# Editing a minibinder against an EthD domain protein

How do you grip a patch whose nonpolar side chains are mostly small and surrounded by long, charged ones? This site, on an EthD domain-containing protein from Nocardiaceae, sets valines, alanines and prolines among glutamates, arginines and a lysine. A binder has to cover the former without stranding the latter away from water or a partner.

Target sequence: MITLTMLLTKRDDLTDEEFRRYYEERHVPLVARLVKARPVSYVRHHRLDNDLARRLATGRGDTVDKETTAITHITFATRTDAEHLIEAMLEPSVREALAADEGRFIAEGGIRWLTTGDPDDDSPS

Starting minibinder, 63 residues: MTEEEMKRLERAEELADELPEEEAIPALKIKAEFVFNPSEESEKAFLKALEELERIYKERRGQ

Backbone model:
């Protein structure tokens, strides 16, 4: 499987709760309406306000990520399926509508992308 | 996606467009979950949410 991951940074003027509510109640339904390709899964992980990561990081001499508000995984069975979703998201009217809505809760430049998965599943079609 | 499944998804959007946004949000969240994370559980939740949208629509029209 191949996973596209988004690391999201909220706008400065929102709380984590306001970001989460907008993402889940407004943005996700808009994506479902606009993007016609279907992944295997589309999962959002919202950061928590607790001391678990701080306690572990402090004990190890590591740092805690303060920038990332949420992590989103979009998983595909094949590279071809990922390419189809990417093409659907990049269609001009879809891209423009998604970008406008992202600006309501995500900071400028606040989306960082990476891919992960089994290298054997990453064969060009 | 089956023809019947596609019709239900379209019907949910039609009903949501005719209702106040705040009344439609719970059902649209459930619809999106079914669209992107299909399972027996998410499908059952979607079908129930679609029934609720139909009920709300009829109530607002005085039926």
């Amino acid at each position: 499987m191949i996973t596209l991951t988004m690391l999201l940074t909220k706008r400065d003027d929102l709380t984590d709760e306001e970001f989460r509510r907008y993402y889940e109640e407004r943005h996700v339904p808009l994506v479902a309406r606009l993007v016609k390709a279907r992944p295997v899964s589309y999962v959002r992980h919202h950061r928590l306000d607790n001391d678990l990561a701080r306690r572990l990081a402090t004990g190890r001499g590591d740092t805690v990520d303060k920038e990332t508000t949420a992590i989103t995984h979009i998983t595909f069975a094949t590279r071809t399926d990922a390419e189809h979703l990417i093409e659907a998201m990049l269609e001009p009217s879809v891209r423009e509508a998604l970008a406008a809505d992202e600006g309501r809760f995500i900071a400028e430049g606040g989306i960082r992308w990476l891919t992960t998965g089994d290298p054997d599943d990453d064969s060009p079609s | 996606m089956t023809e019947e499944e596609m019709k239900r998804l379209e019907r949910a959007e039609e009903l949501a467009d005719e209702l106040p946004e705040e009344e439609a949000i719970p059902a649209l969240k459930i619809k999106a979950e079914f669209v992107f994370n299909p399972s027996e559980e998410s499908e059952k939740a979607f079908l129930k949410a679609l029934e609720e949208l139909e009920r709300i629509y009829k109530e607002r029209r005085g039926q």

All structures and outcomes here are computed, with each effect judged by comparing predicted interfaces, and none is measured. The starting binder has no reliably predicted position on the target, and each design is built on and compared with the current lead.

## Design 1: phenylalanine 36 to histidine

In this binder, phenylalanine 36 to histidine is predicted to boost binding. A defined complex appears, with His36, in the binder's second helix, resting on the target's Val28, Val31, Ala32 and Tyr42. A smaller ring with polar nitrogens may suit this partly exposed patch better than phenylalanine does. This becomes the current lead.

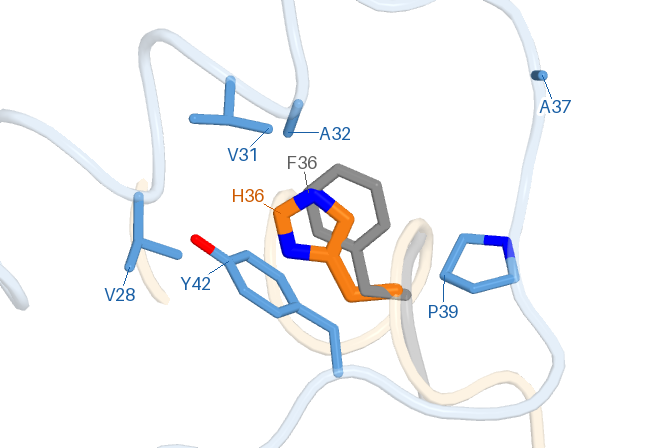
Phenylalanine 36 to histidine near the target's Val28, Val31, Ala32 and Tyr42, with the old side chain gray, the new one orange and target residues blue. These views use one predicted model apiece and draw its polar contacts as dashes; a bond that most other predictions lack is treated as absent in the text.

## Design 2: isoleucine 25 to methionine, histidine 36 to phenylalanine

Introduced together, isoleucine 25 to methionine and histidine 36 to phenylalanine are a large predicted setback for binding. In the current lead, Ile25 of the second helix lies against the target's Glu25 and Arg26, while His36 covers the valine patch. With both replaced, the binder has no dependable placement. The result fits a preference for histidine, but cannot separate the edits, and neither is kept.

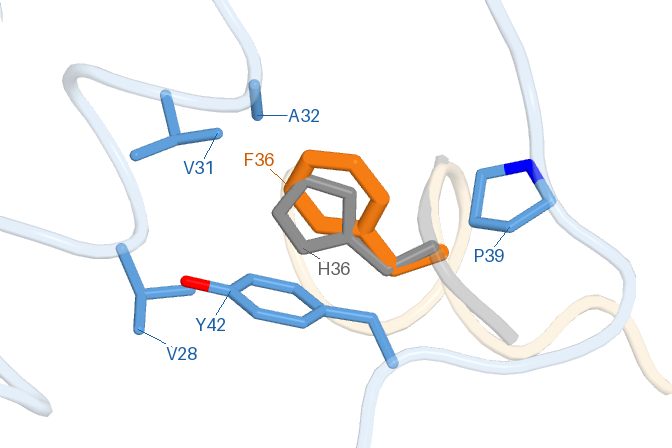
Histidine 36 to phenylalanine, with the target's Val28, Val31, Ala32 and Tyr42.

## Design 3: glutamate 5 to glutamine

For glutamate 5 to glutamine, the model expects binding to fall. Glu5, in the binder's first helix, forms a salt bridge with Arg38 on a target loop. Glutamine has nearly the same shape but no charge, and the docking becomes uncertain, which suggests the attraction matters at this stage. Glu5 stays.

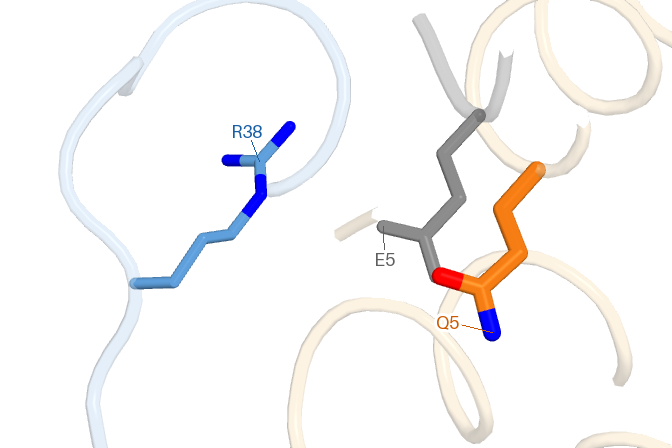
Glutamate 5 to glutamine, beside the target's Arg38.

## Design 4: isoleucine 25 to tyrosine

Here, isoleucine 25 to tyrosine sharply reduces predicted binding. The binder's Ile25 packs against the target's Glu25 and Arg26, whose stems offer some nonpolar surface, whereas the tyrosine variant yields no trustworthy complex. A long, rigid ring may fit that space poorly. The edit is dropped.

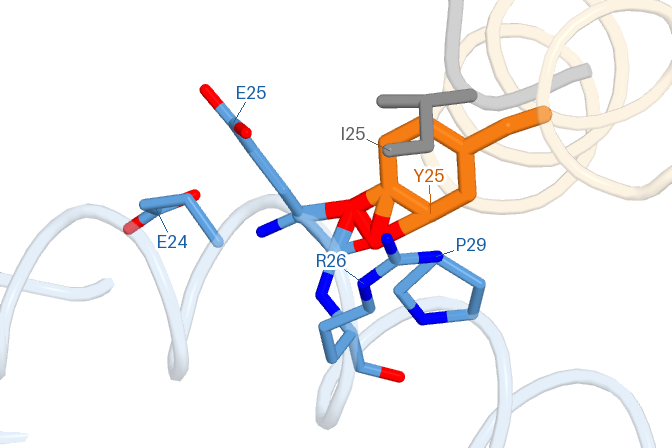
Isoleucine 25 to tyrosine, near the target's Glu24, Glu25, Arg26 and Pro29.

## Design 5: glutamate 21 to glutamine

Introduced into this binder, glutamate 21 to glutamine is a major setback for modelled binding. Glu21, early in the second helix, both lies along the target's Arg26 and forms a salt bridge with it. Glutamine could offer similar packing, yet the binder no longer settles, so charge is probably what counts. Glu21 stays.

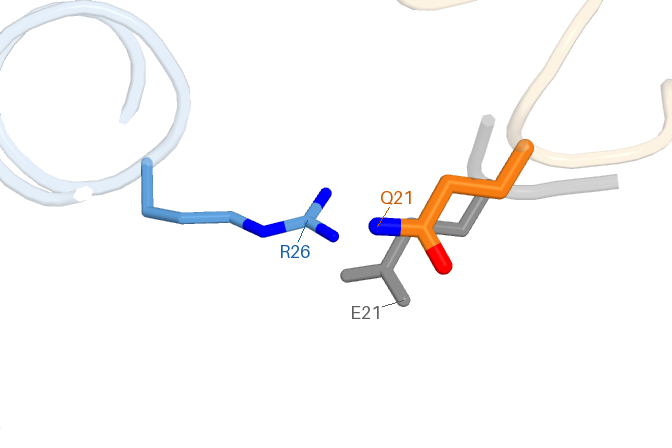
Glutamate 21 to glutamine, overlaid on the earlier design's pose beside the target's Arg26.

## Design 6: isoleucine 25 to methionine

For isoleucine 25 to methionine alone, the model expects binding to fall. The packing on the target's Glu25 and Arg26 gives way to an uncertain arrangement, perhaps because flexible methionine lacks isoleucine's compact, branched shape. The drop is smaller than in design 2, suggesting that Phe36 adds its own cost there. The current lead is unchanged.

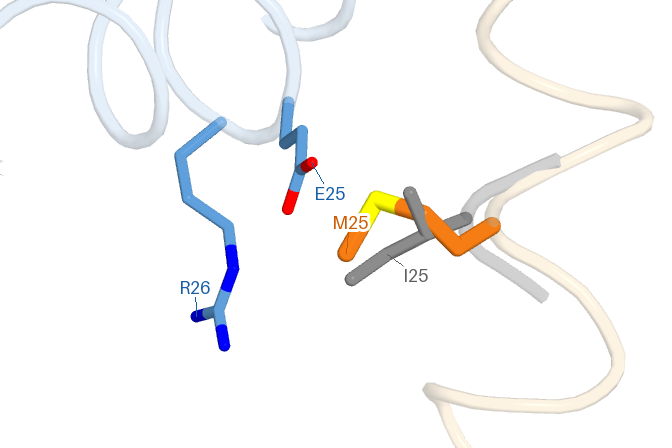
Isoleucine 25 to methionine, against the target's Glu25 and Arg26.

## Design 7: leucine 28 to methionine, lysine 31 to tyrosine

In this binder, leucine 28 to methionine with lysine 31 to tyrosine boosts predicted binding. Both sit in the second helix. Lys31 only grazes the target's Ala32 and Arg33, whereas Tyr31 packs against them; Met28 makes less contact with the target's Pro29 than Leu28 does. Elsewhere, the binder's Glu13 and Asp17 gain salt bridges to the target's Lys36 and Arg33 respectively, and the binder's Ala32 reaches Pro29.

Replacing a positive charge beside an arginine with a broad ring plausibly helps, although neither edit is tested alone. Both are carried forward.

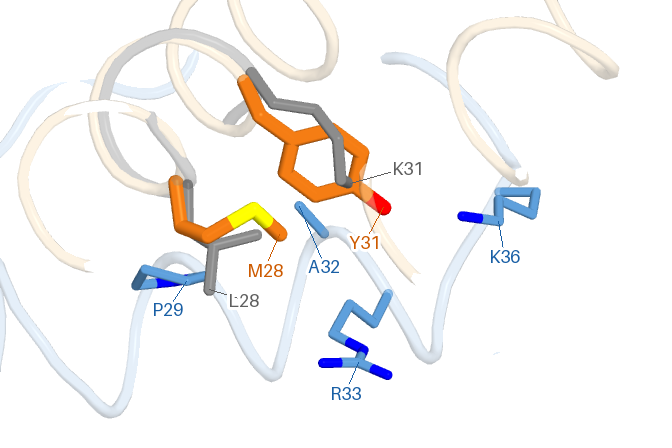
Leucine 28 to methionine and lysine 31 to tyrosine, with the target's Pro29, Ala32, Arg33 and Lys36.

## Design 8: glutamate 13 to lysine, isoleucine 25 to valine, phenylalanine 34 to tyrosine

Introduced together, glutamate 13 to lysine, isoleucine 25 to valine and phenylalanine 34 to tyrosine are a severe predicted setback. In the current lead, Glu13 of the first helix touches the target's Arg33 and pairs with Lys36. Ile25 meets the target's Glu25 and Arg26, and Phe34 makes a backbone hydrogen bond to Arg38. The variant has no credible docking. A lysine facing two positive residues is a likely culprit, but the other edits may contribute, and all three are discarded.

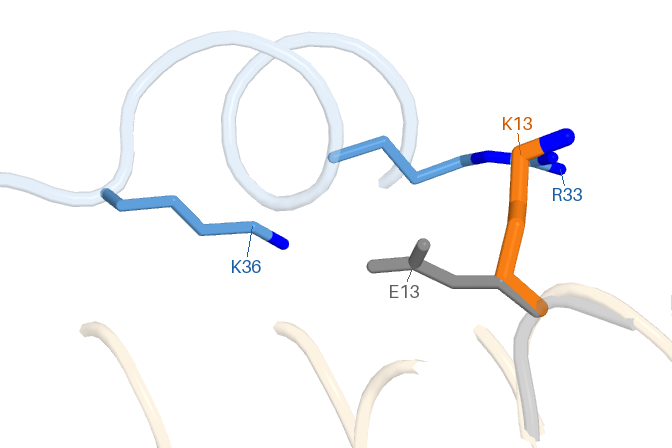
Glutamate 13 to lysine, overlaid on the earlier design's pose near the target's Arg33 and Lys36.

## Design 9: glutamate 13 to asparagine

For glutamate 13 to asparagine, the model expects binding to fall. Asn13 still packs on the target's Arg33 and adds hydrogen bonds to it, but the salt bridge to Lys36 is gone. The binder's Met28 gains contact with Arg33, and Val35 takes over from Pro38 against the target's Arg38. Neutral hydrogen bonds seem a poor substitute for charge on this positive surface, and the edit is not kept.

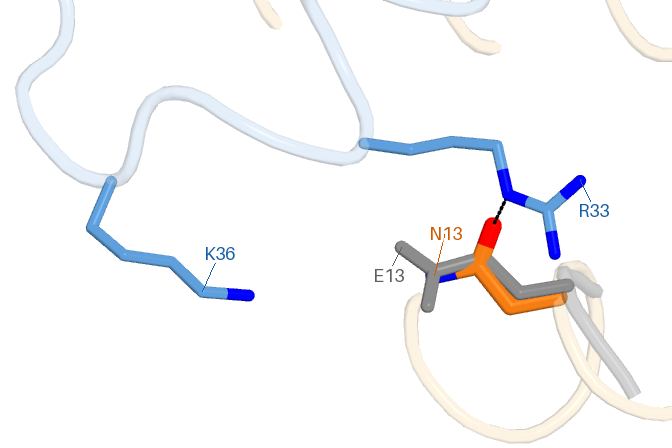
Glutamate 13 to asparagine, with the target's Arg33 and Lys36.

## Design 10: alanine 32 to proline

In this binder, alanine 32 to proline is predicted to reduce binding greatly. The binder's Ala32 nestles against the target's Val28 and Pro29, and with proline no reliable complex forms in the model. Proline lacks the backbone NH that a helix needs and may distort the main contact helix. Alanine stays.

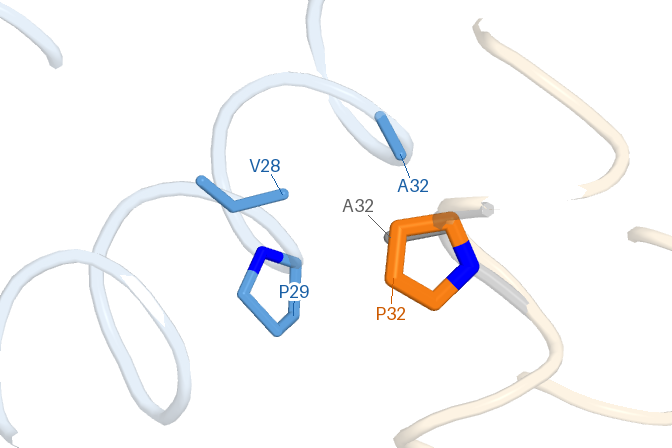
Alanine 32 to proline, facing the target's Val28, Pro29 and Ala32.

## Design 11: lysine 29 to methionine

Introduced into this binder, lysine 29 to methionine is a predicted improvement for binding. Lys29, in the second helix, packs on the target's Glu25 without forming a salt bridge. Met29 keeps that contact and also reaches Glu24. Despite the acidic surroundings, covering the glutamates' stems appears more useful than an unpaired positive charge. This becomes the current lead.

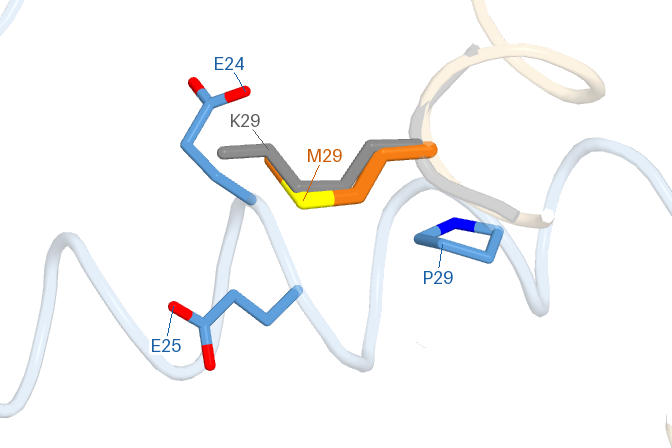
Lysine 29 to methionine, near the target's Glu24, Glu25 and Pro29.

## Design 12: lysine 7 to alanine, glutamate 13 to aspartate, isoleucine 30 to alanine

For lysine 7 to alanine, glutamate 13 to aspartate and isoleucine 30 to alanine together, the model expects binding to rise. Binder positions 7 and 30 make no consistent target contact before or after. Asp13 trades the salt bridge with the target's Lys36 for one with Arg33, plus a backbone hydrogen bond. The binder's Leu9 now meets Lys36, and Met28 packs on the target's Pro29 as the binder's Ala32 leaves it.

Aspartate has roughly asparagine's reach but retains the charge, which fits a preference for an acid here. The alanines could also act indirectly, so credit remains shared. All three edits are kept.

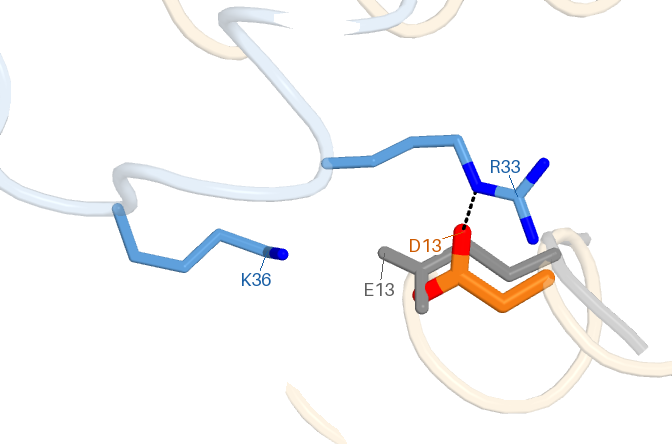
Glutamate 13 to aspartate, with the target's Arg33 and Lys36.

## Design 13: alanine 32 to valine

Here, alanine 32 to valine cuts predicted binding sharply. The binder's Ala32 sits against the target's Val28, while the valine variant cannot be placed with confidence. Two extra methyl groups may be too much where the helices approach closely. The edit is dropped.

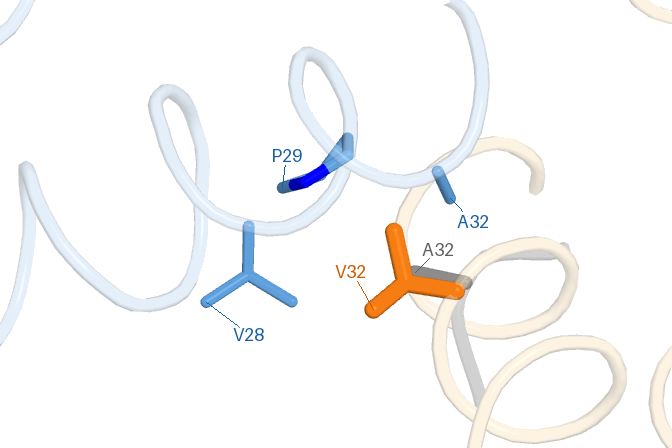
Alanine 32 to valine, overlaid on the earlier design's pose by the target's Val28, Pro29 and Ala32.

## Design 14: alanine 32 to methionine

Introduced into this binder, alanine 32 to methionine is a large setback for expected binding. The fit against the target's Val28 again gives way to uncertain docking. Methionine is flexible and comfortable in helices, so limited room is the simplest explanation covering proline, valine and methionine alike. Alanine remains.

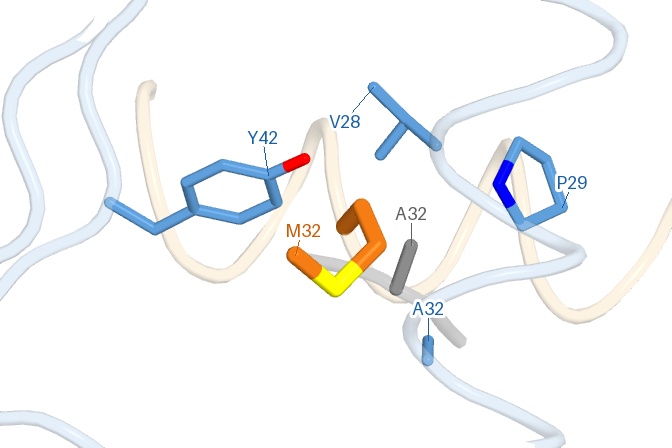
Alanine 32 to methionine, near the target's Val28, Pro29, Ala32 and Tyr42.

## Design 15: asparagine 37 to phenylalanine

For asparagine 37 to phenylalanine, the model expects binding to fall steeply. Asn37, at the end of the second helix, hydrogen bonds to the backbone of the target's Tyr42. Phe37 packs on Ser41 and Tyr42 but cannot make that bond. The binder's Glu22 also loses a salt bridge to the target's Arg26, while Met28 and Met29 lose contact with Arg33 and Glu24 respectively. The bulky ring may shift the whole helix, and it is not kept.

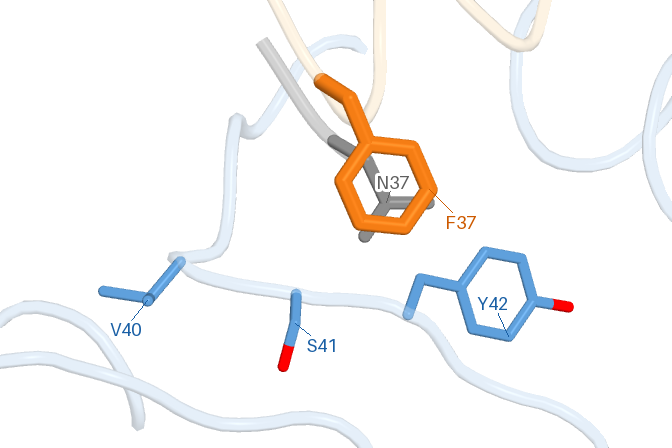
Asparagine 37 to phenylalanine, beside the target's Val40, Ser41 and Tyr42.

## Design 16: proline 38 to glycine

In this binder, proline 38 to glycine is predicted to boost binding. Pro38, in the loop after the second helix, packs on the target's Arg38, which Gly38 only brushes. The binder's Ala32 regains the target's Pro29, and Val35 meets Lys36. However, the binder's Glu5, Met29 and His36 lose contact with the target's Arg38, Glu24 and Val31 respectively. These mixed changes do not clearly explain the gain, though a looser loop may let the helix reseat. The edit is kept.

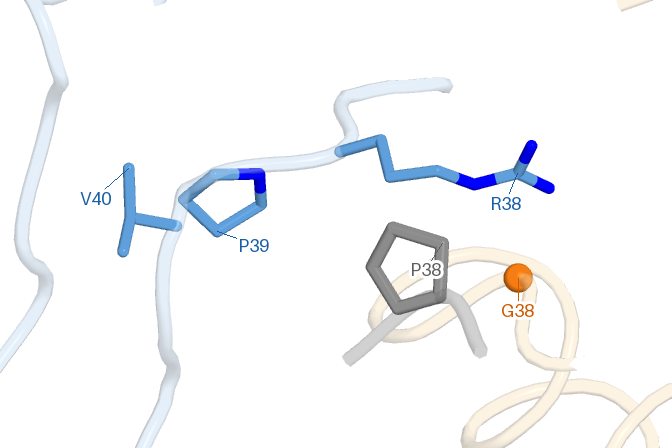
Proline 38 to glycine, near the target's Arg38, Pro39 and Val40.

## The final design

Design 16 is the best overall, with a confidently modelled interface and far better predicted binding than the start. It carries Ala7, Asp13, Met28, Met29, Ala30, Tyr31, His36 and Gly38.

Final sequence: MTEEEMARLERADELADELPEEEAIPAMMAYAEFVHNGSEESEKAFLKALEELERIYKERRGQ

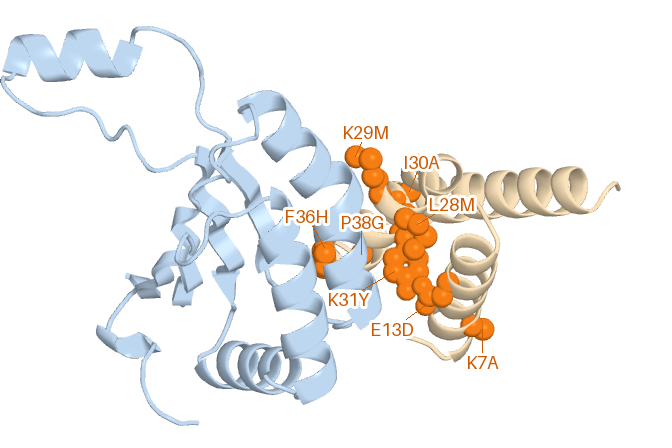
The final complex, with the target pale blue, the binder pale orange and the side chains that differ from the start as orange spheres.

## What this target wants from a binder

The predictions favor acids facing the target's arginines: binder Glu21 for Arg26, and Asp13 and Asp17 for Arg33. Neutral amides fare worse at 13 and 21. The same holds at 5, although that salt bridge is absent from the final complex.

Along the binder's second helix, they favor a close fit: branched isoleucine at 25, methionine at 29 over the target's Glu25, and tiny alanine at 32 against Val28 and Pro29. Histidine suits position 36, beside the target's Ala32 and Tyr42. Met28 and Tyr31, supported only as a pair, flank the target's Arg33, with Tyr31 also hydrogen bonding to Lys36. Binder residues 34 and 35 make backbone hydrogen bonds to the target's Arg38, and glycine is preferred to proline in the following loop.

The modelled outcomes argue against enlarging binder position 32, using methionine or tyrosine at 25, placing phenylalanine at 36 or 37, or giving up negative charge opposite the target's basic residues.